# Changes to a minibinder against a DUF4143 domain-containing protein

The target was a DUF4143 domain-containing protein from Methanomicrobia, possibly a single domain of it.

Target sequence: MDTGLRNVVSFKFSEDIGRAIENLVFIELKRRSSQTEIYYWKNRGEVDFVIKNGMKVEELIQVCYSINEETEKREVRALVAALDEFGLVEGLIITDDIEREEEIGGRRIVFMPLWKWLLEAP

Starting binder sequence: QNRRRLLYLSESEILDEIRRWLRENISPSARLQNARFTPDGYVHAFVFDKNGRFLAFVVYDIRERRFYILYAQ

Predicted complex (target, then binder):
């Protein structure tokens, strides 16, 4: 069965700030661990970053810098679907200013601003 | 004490200090976009050059006068 995984490549910069943020997150993830493999997941939704260490998927990260009610529902639904696919119970959404946690179907969705995510790096 | 001086600076003066540091340390044409102050005493912004090239994301700790920078390249 197709897992929906796809390799992530560096994005070229444009005037689109959203792509710039995705590139920053990609670069930072590689900096945090040299053994990290980073994939894009596309199945019945899209998740920006699937973090694989060795053979194990460890983390799922969405980048949704501008959240409104409609985009939030879509991004959360996709993240929950991917969490279920990979057997994980927690996922991250990197945002502009939203910081909160929600529980959906026994899964914890953490919303964290980019600036805070950057500062909490080891 | 530097902490005391920072409590008297306006937001505009703090942003000018950040711009000066960026222009001296990152790019002479550094410009901030989407700068925001947090309740916890941080400033975060995106940094571009005059040609619109994205250079970095910066977080500045106002109290400690410390920069955290994620370079785009």
């Amino acid at each position: 069965m197709d897992t929906g995984l796809r390799n992530v490549v560096s994005f070229k910069f444009s005037e689109d700030i959203g792509r710039a943020i995705e590139n920053l997150v990609f670069i930072e993830l590689k900096r945090r661990s040299s053994q990290t493999e980073i994939y894009y997941w596309k199945n019945r939704g899209e998740v920006d970053f699937v973090i694989k260490n060795g053979m194990k998927v460890e983390e799922l990260i969405q980048v949704c810098y501008s959240i409104n009610e409609e985009t939030e529902k879509r991004e959360v639904r996709a993240l929950v679907a991917a969490l279920d696919e990979f057997g994980l119970v927690e996922g991250l959404i990197i945002t502009d200013d939203i910081e909160r946690e929600e529980e959906i179907g026994g899964r914890r969705i953490v919303f964290m601003p980019l600036w805070k995510w950057l500062l909490e790096a080891p | 004490q530097n902490r005391r001086r920072l409590l008297y600076l306006s937001e505009s003066e703090i942003l000018d200090e950040i711009r000066r540091w960026l222009r001296e340390n990152i790019s002479p044409s550094a410009r901030l976009q989407n700068a925001r102050f947090t309740p916890d005493g941080y400033v975060h912004a995106f940094v571009f050059d005059k040609n619109g090239r994205f250079l970095a994301f910066v977080v500045y700790d106002i109290r400690e006068r410390r920069f955290y920078i994620l370079y785009a390249q």

All structures and changes in binding described here were predicted by computer, not measured in the laboratory.

## Step 1: R36K+D40E

R36K in the binder's second strand, together with D40E in a loop, was predicted to improve binding. Lysine kept the arginine's salt bridges to target D96 and D97. The longer glutamate packed against target W115, which aspartate had only grazed, although it also approached the like charge of target E99. The added packing may have outweighed that repulsion, but neither change was tested alone. The pair became the new baseline.

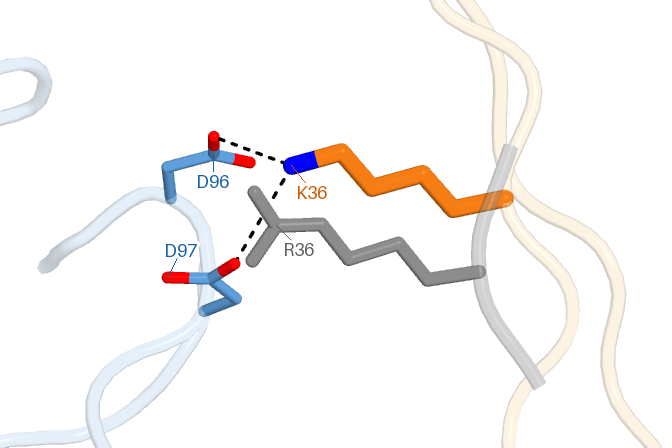
R36K is shown with target D96 and D97, with the old side chain gray, the new one orange and target residues blue. Dashes in these pictures mark polar contacts in a single prediction; the text follows the consensus of the predictions, so the two can differ.

## Step 2: Y68H

With Y68H in the fifth strand, predicted affinity rose. Tyrosine had rested on target L119, whereas histidine lay against both L118 and L119, suggesting that the smaller ring fitted these helical leucines better. Binder E40 also ceased to sit close to target E99. The change was carried forward.

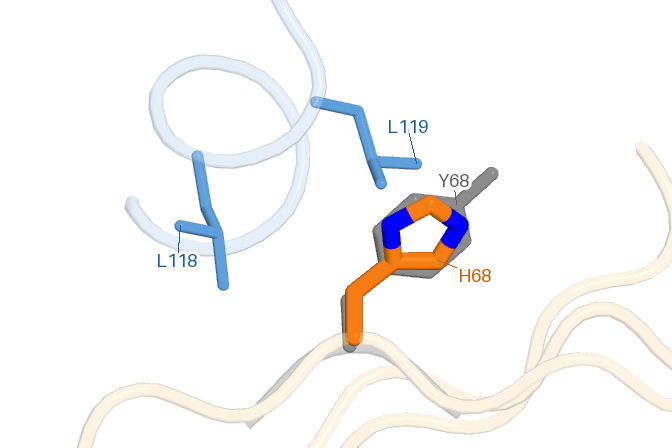
Y68H is shown beside target L118 and L119.

## Step 3: H44Y+A72Q

Combining H44Y in the third strand with A72Q in the terminal loop was computed to be strongly unfavorable. Tyrosine kept the histidine's contact with target W115 and added hydrogen bonds to target D96, while glutamine lost the alanine's light touch on target L24 and I27. The binder also shifted: its E40 gained a salt bridge to target K116, but its V59 left target W115, and its Q33 and F46 left target F13. The new polar contacts apparently did not compensate for the rearrangement, and the baseline stood.

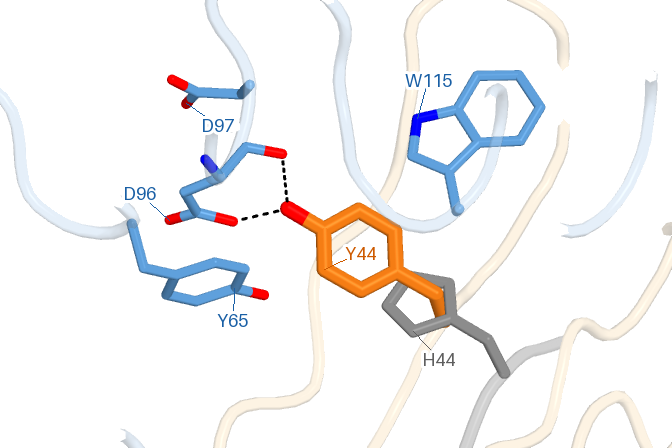
H44Y is shown with target Y65, D96, D97 and W115.

## Step 4: E17V+I18V

E17V+I18V, in the binder's second helix, left predicted binding about the same. Neither position had a lasting contact with the target before or after, which probably explained the indifference. The pair was not adopted.

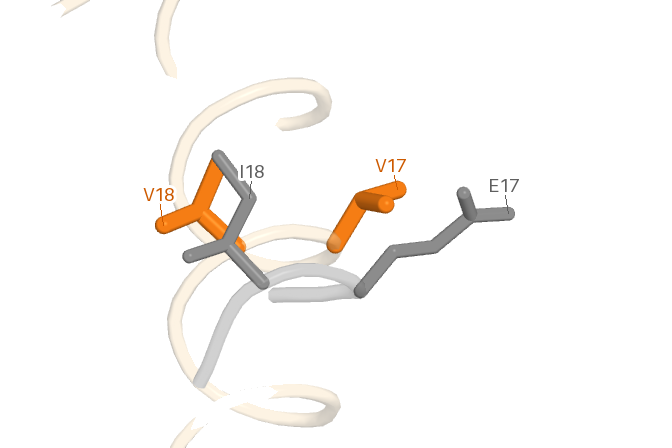
E17V+I18V is shown, with no target residue near enough to draw.

## Step 5: A72Q

On its own, A72Q underperformed in silico and was set aside. Glutamine brushed target A20 and N23 as well as L24 and I27, but formed no firm interaction. Elsewhere, binder F48 gained target I17 while binder F46 lost target F13. A polar amide brought near this helix without a hydrogen bond may have offered little in return.

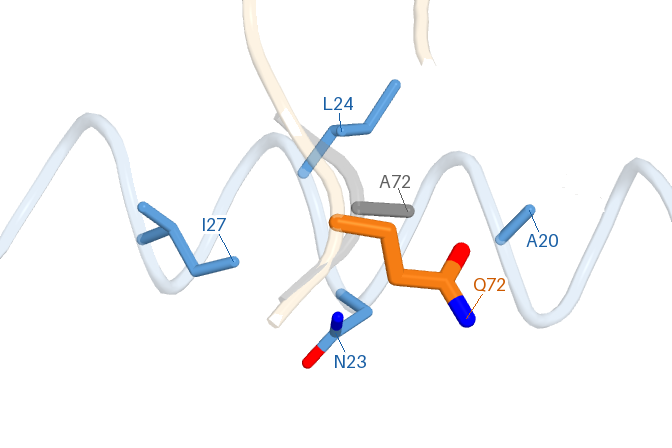
A72Q is shown with target A20, N23, L24 and I27.

## Step 6: V59W

The variant carrying V59W in the fourth strand was expected to be a much weaker binder. Valine had nestled against target W115, L118 and L119; with tryptophan, the binder could not be placed reliably. The bulky indole probably lacked room in this closely packed patch. Valine was retained.

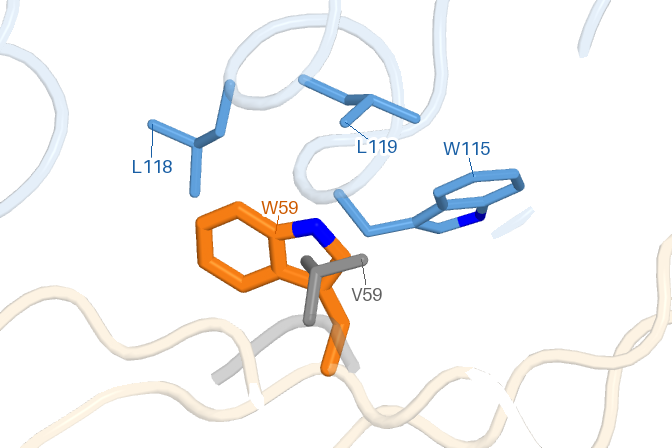
V59W is shown with target W115, L118 and L119.

## Step 7: Y71M

Y71M in the fifth strand was computed to be essentially neutral. Both side chains only skimmed target L24 and I27, consistent with a peripheral position. Binder Q33 and F46 lost their packing against target F13 at no evident cost. The baseline stayed as it was.

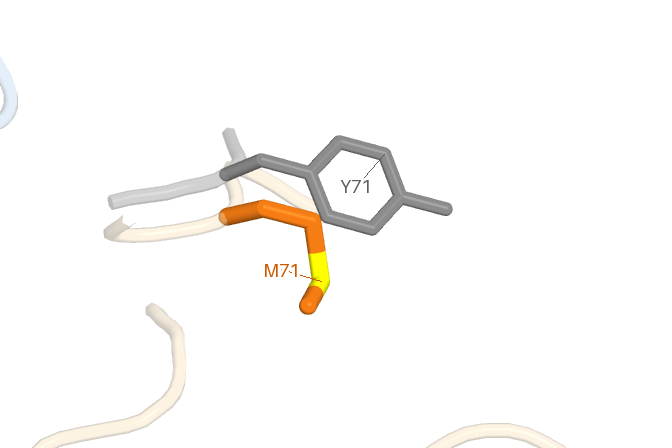
Y71M is shown, with no target residue close enough to appear.

## Step 8: F46M+F48Y+H68F+L70I

Predicted affinity fell with F46M+F48Y+H68F+L70I, spread over the third and fifth strands. Methionine kept target I17 and I21 but lost F13 and Y65, and tyrosine traded packing on target F13 for a glancing contact with I17. Binder F68 lost target L118, and binder I70 lost target E28. Although binder F57 gained target L24, thinner packing overall was a plausible cause. No single change could be blamed, and none was kept.

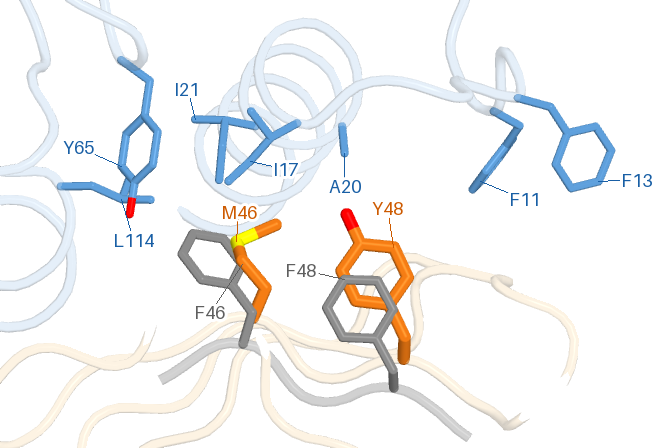
F46M+F48Y is shown with target residues including F13, I17, I21 and Y65.

## Step 9: F46Y

F46Y, which added a hydroxyl in the third strand, was predicted to impair binding. The ring kept target I17, I21 and Y65, exchanged F13 for L114, and formed a hydrogen bond to target D96, as did binder N34. These contacts did not readily explain the decline, though burying a hydroxyl among nonpolar residues may have cost more than the bond returned. The baseline kept phenylalanine.

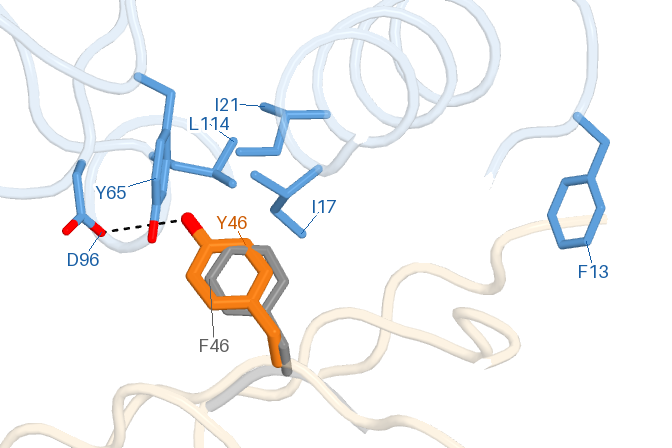
F46Y is shown with target F13, I17, I21, Y65, D96 and L114.

## Step 10: Y42T+F46K+L70H+Q73F

Y42T+F46K+L70H+Q73F, affecting two strands and the binder's last residue, was computed to be unfavorable. The short threonine scarcely reached target W115 and L119, where tyrosine had packed. Lysine hydrogen-bonded to target Y65 but lost F13 and I21, and histidine lost target E28. Binder F73 gained target F13, while binder K36 lost its bridge to target D96. Placing smaller or more polar groups on hydrophobic surfaces probably contributed, and the set was discarded.

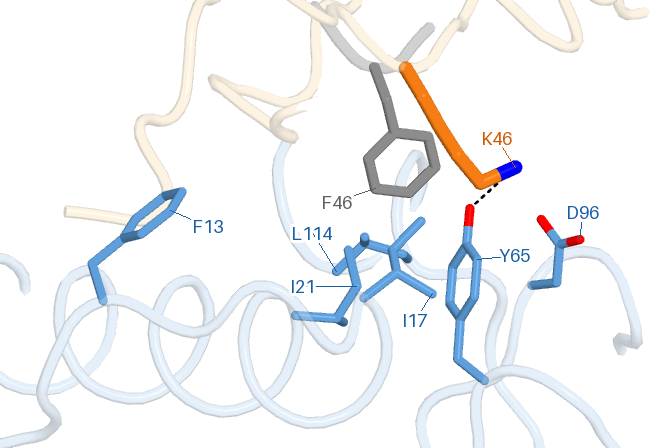
F46K is shown with target residues including F13, I17, I21 and Y65.

## Step 11: F54W+Q73S

The loop changes F54W+Q73S underperformed the baseline in silico. Tryptophan covered the same target residues as phenylalanine, A20 and L24, and serine gave up the glutamine's faint contact with target I27. Packing also disappeared between binder F46 and target F13, and between binder L70 and target E28. The larger ring thus seemed to add bulk without finding new partners. Neither change was retained.

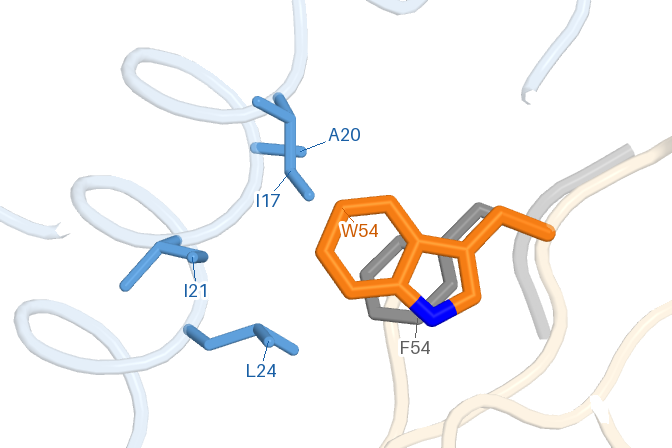
F54W is shown with target I17, A20, I21 and L24.

## Step 12: N34L+E40A+H44L+G52W

Predicted affinity fell steeply with N34L+E40A+H44L+G52W, which altered three loop positions and the third strand. Previously, binder E40 and H44 had both lain against target W115, binder N34 had met target F13, and binder G52 had grazed target F11. The variant had no dependable binding arrangement, so weakened packing around target W115 was only one possible cause. The baseline was unchanged.

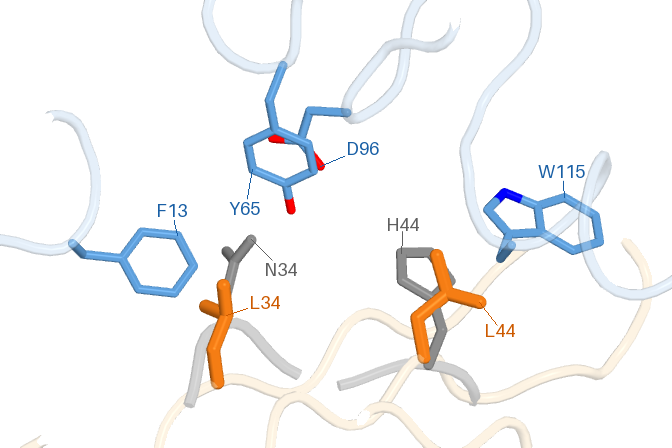
N34L+H44L is shown on the earlier design's pose, with target F13, Y65, D96 and W115.

## Step 13: A45G+F46L+Y71E+A72Q

The design with A45G+F46L+Y71E+A72Q, altered in the third strand and near the C terminus, was expected to be a stronger binder. Glutamine now formed a hydrogen bond to target N23, which it had not done in step 5. Leucine held target I17 and Y65 but released F13 and I21; binder F54 took up target I21, and binder Q73 settled against target I27. Binder positions 45 and 71 still made little or no contact.

The gain may have come from this joint repacking, since A72Q alone had been unfavorable in the predictions. All four changes entered the baseline.

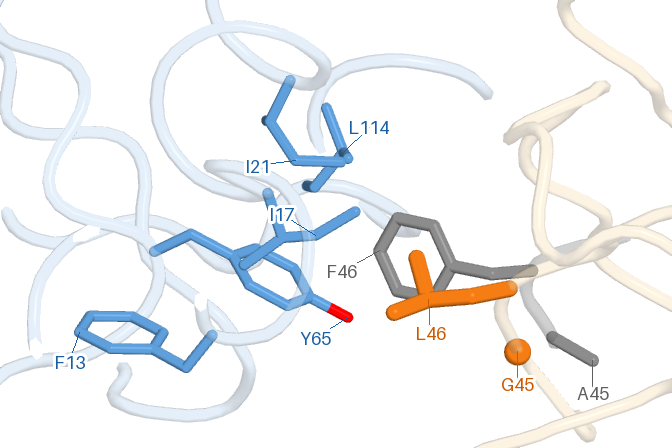
F46L+A45G is shown with target F13, I17, I21, Y65 and L114.

## Step 14: E17V+I18V+P39K+H44Y

E17V+I18V+P39K+H44Y outperformed the baseline in silico and replaced it. The helical valines and the loop lysine made no persistent target contact. Tyrosine preserved the packing on target W115 and added hydrogen bonds to target D96, including its backbone, presumably because it reached farther than histidine.

H44Y was therefore the likeliest contributor, although it was not isolated. Binder Y44 and Q72 had fared badly together in step 3, so their value appeared to depend on the surrounding sequence.

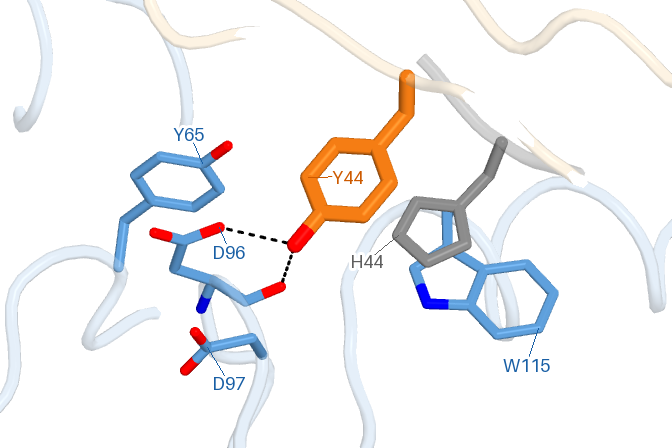
H44Y is shown beside target Y65, D96, D97 and W115.

## Step 15: E64R+I69S

E64R in a loop and I69S in the fifth strand made no appreciable difference to predicted affinity. Neither site engaged the target in either form, which may be why a charge reversal and the loss of a hydrophobic side chain were tolerated. They were not carried forward.

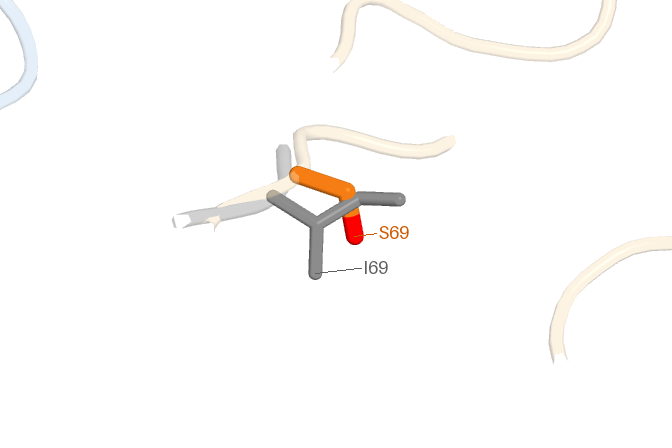
I69S is shown, with no target residue within drawing range.

## Step 16: Y44H+A56Q

Y44H+A56Q, in the third and fourth strands, was predicted to impair binding severely. Histidine still lay on target W115 but lost the hydrogen bonds to target D96, which bonded to binder N34 instead. Glutamine lost the alanine's marginal contact with target L24. The result fitted an important role for the tyrosine hydroxyl, although A56Q could also have done harm. Both were rejected.

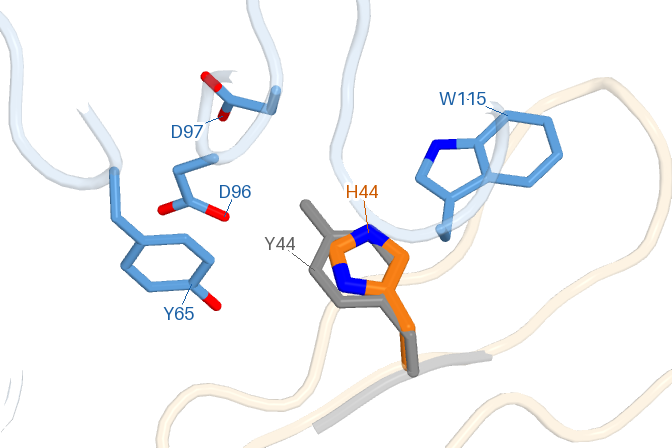
Y44H is shown with target Y65, D96, D97 and W115.

## Step 17: V59R

V59R in the fourth strand was computed to be highly unfavorable and was dropped. Valine had packed against target W115, whereas arginine left the binder without a reliable placement. Together with V59W, this suggested that the site had little room for a large side chain, whether aromatic or charged.

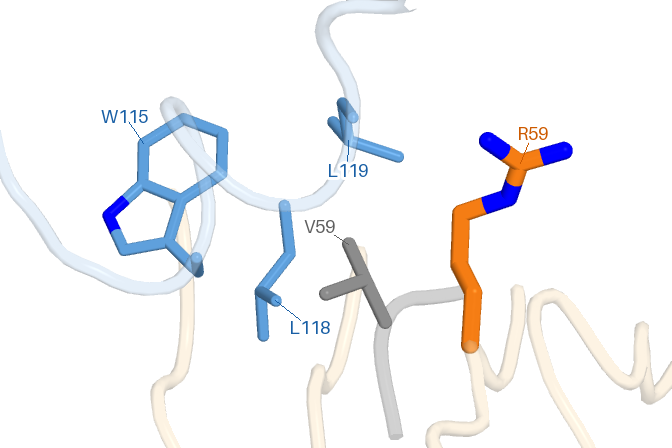
V59R is shown with target W115, L118 and L119.

## The final design and what the target favored

The best design came from step 14 and was predicted to bind far better than the start, with a confidently modelled interface. It carried E17V+I18V+R36K+P39K+D40E+H44Y+A45G+F46L+Y68H+Y71E+A72Q.

Final binder sequence: QNRRRLLYLSESEILDVVRRWLRENISPSARLQNAKFTKEGYVYGLVFDKNGRFLAFVVYDIRERRFHILEQQ

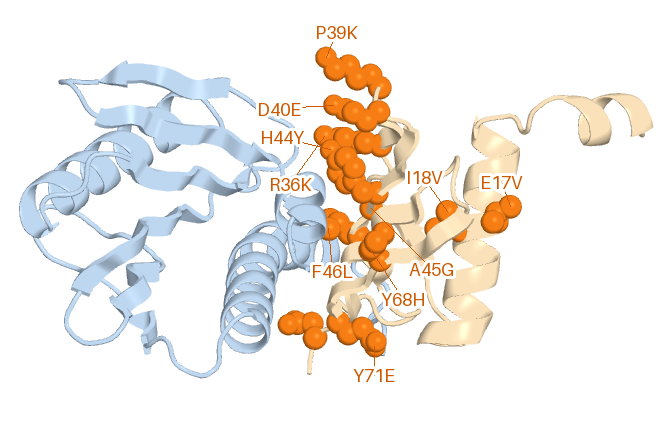
The final complex is shown with the target pale blue, the binder pale orange and side chains that differ from the start as orange spheres.

The predictions favored a binder sheet covering two hydrophobic patches. Target L114, W115, L118 and L119 were met by binder T38, E40, Y42, Y44, F57, V59 and H68, with compact valine preferred at 59 and histidine over tyrosine at 68. Target I17, A20, I21, L24 and Y65 were covered by the nonpolar binder residues L46 and F54, while binder L70 spanned both patches.

The favored polar partners were a positive residue at binder position 36 for target D96 and D97, tyrosine at 44 for target D96, and glutamine at 72 for target N23. The last two were favored only alongside other changes, and packing on target F13 proved dispensable. The predictions argued against large side chains at binder position 59, against polar groups at 46, and against adding hydrogen bonds at the expense of the surrounding fit.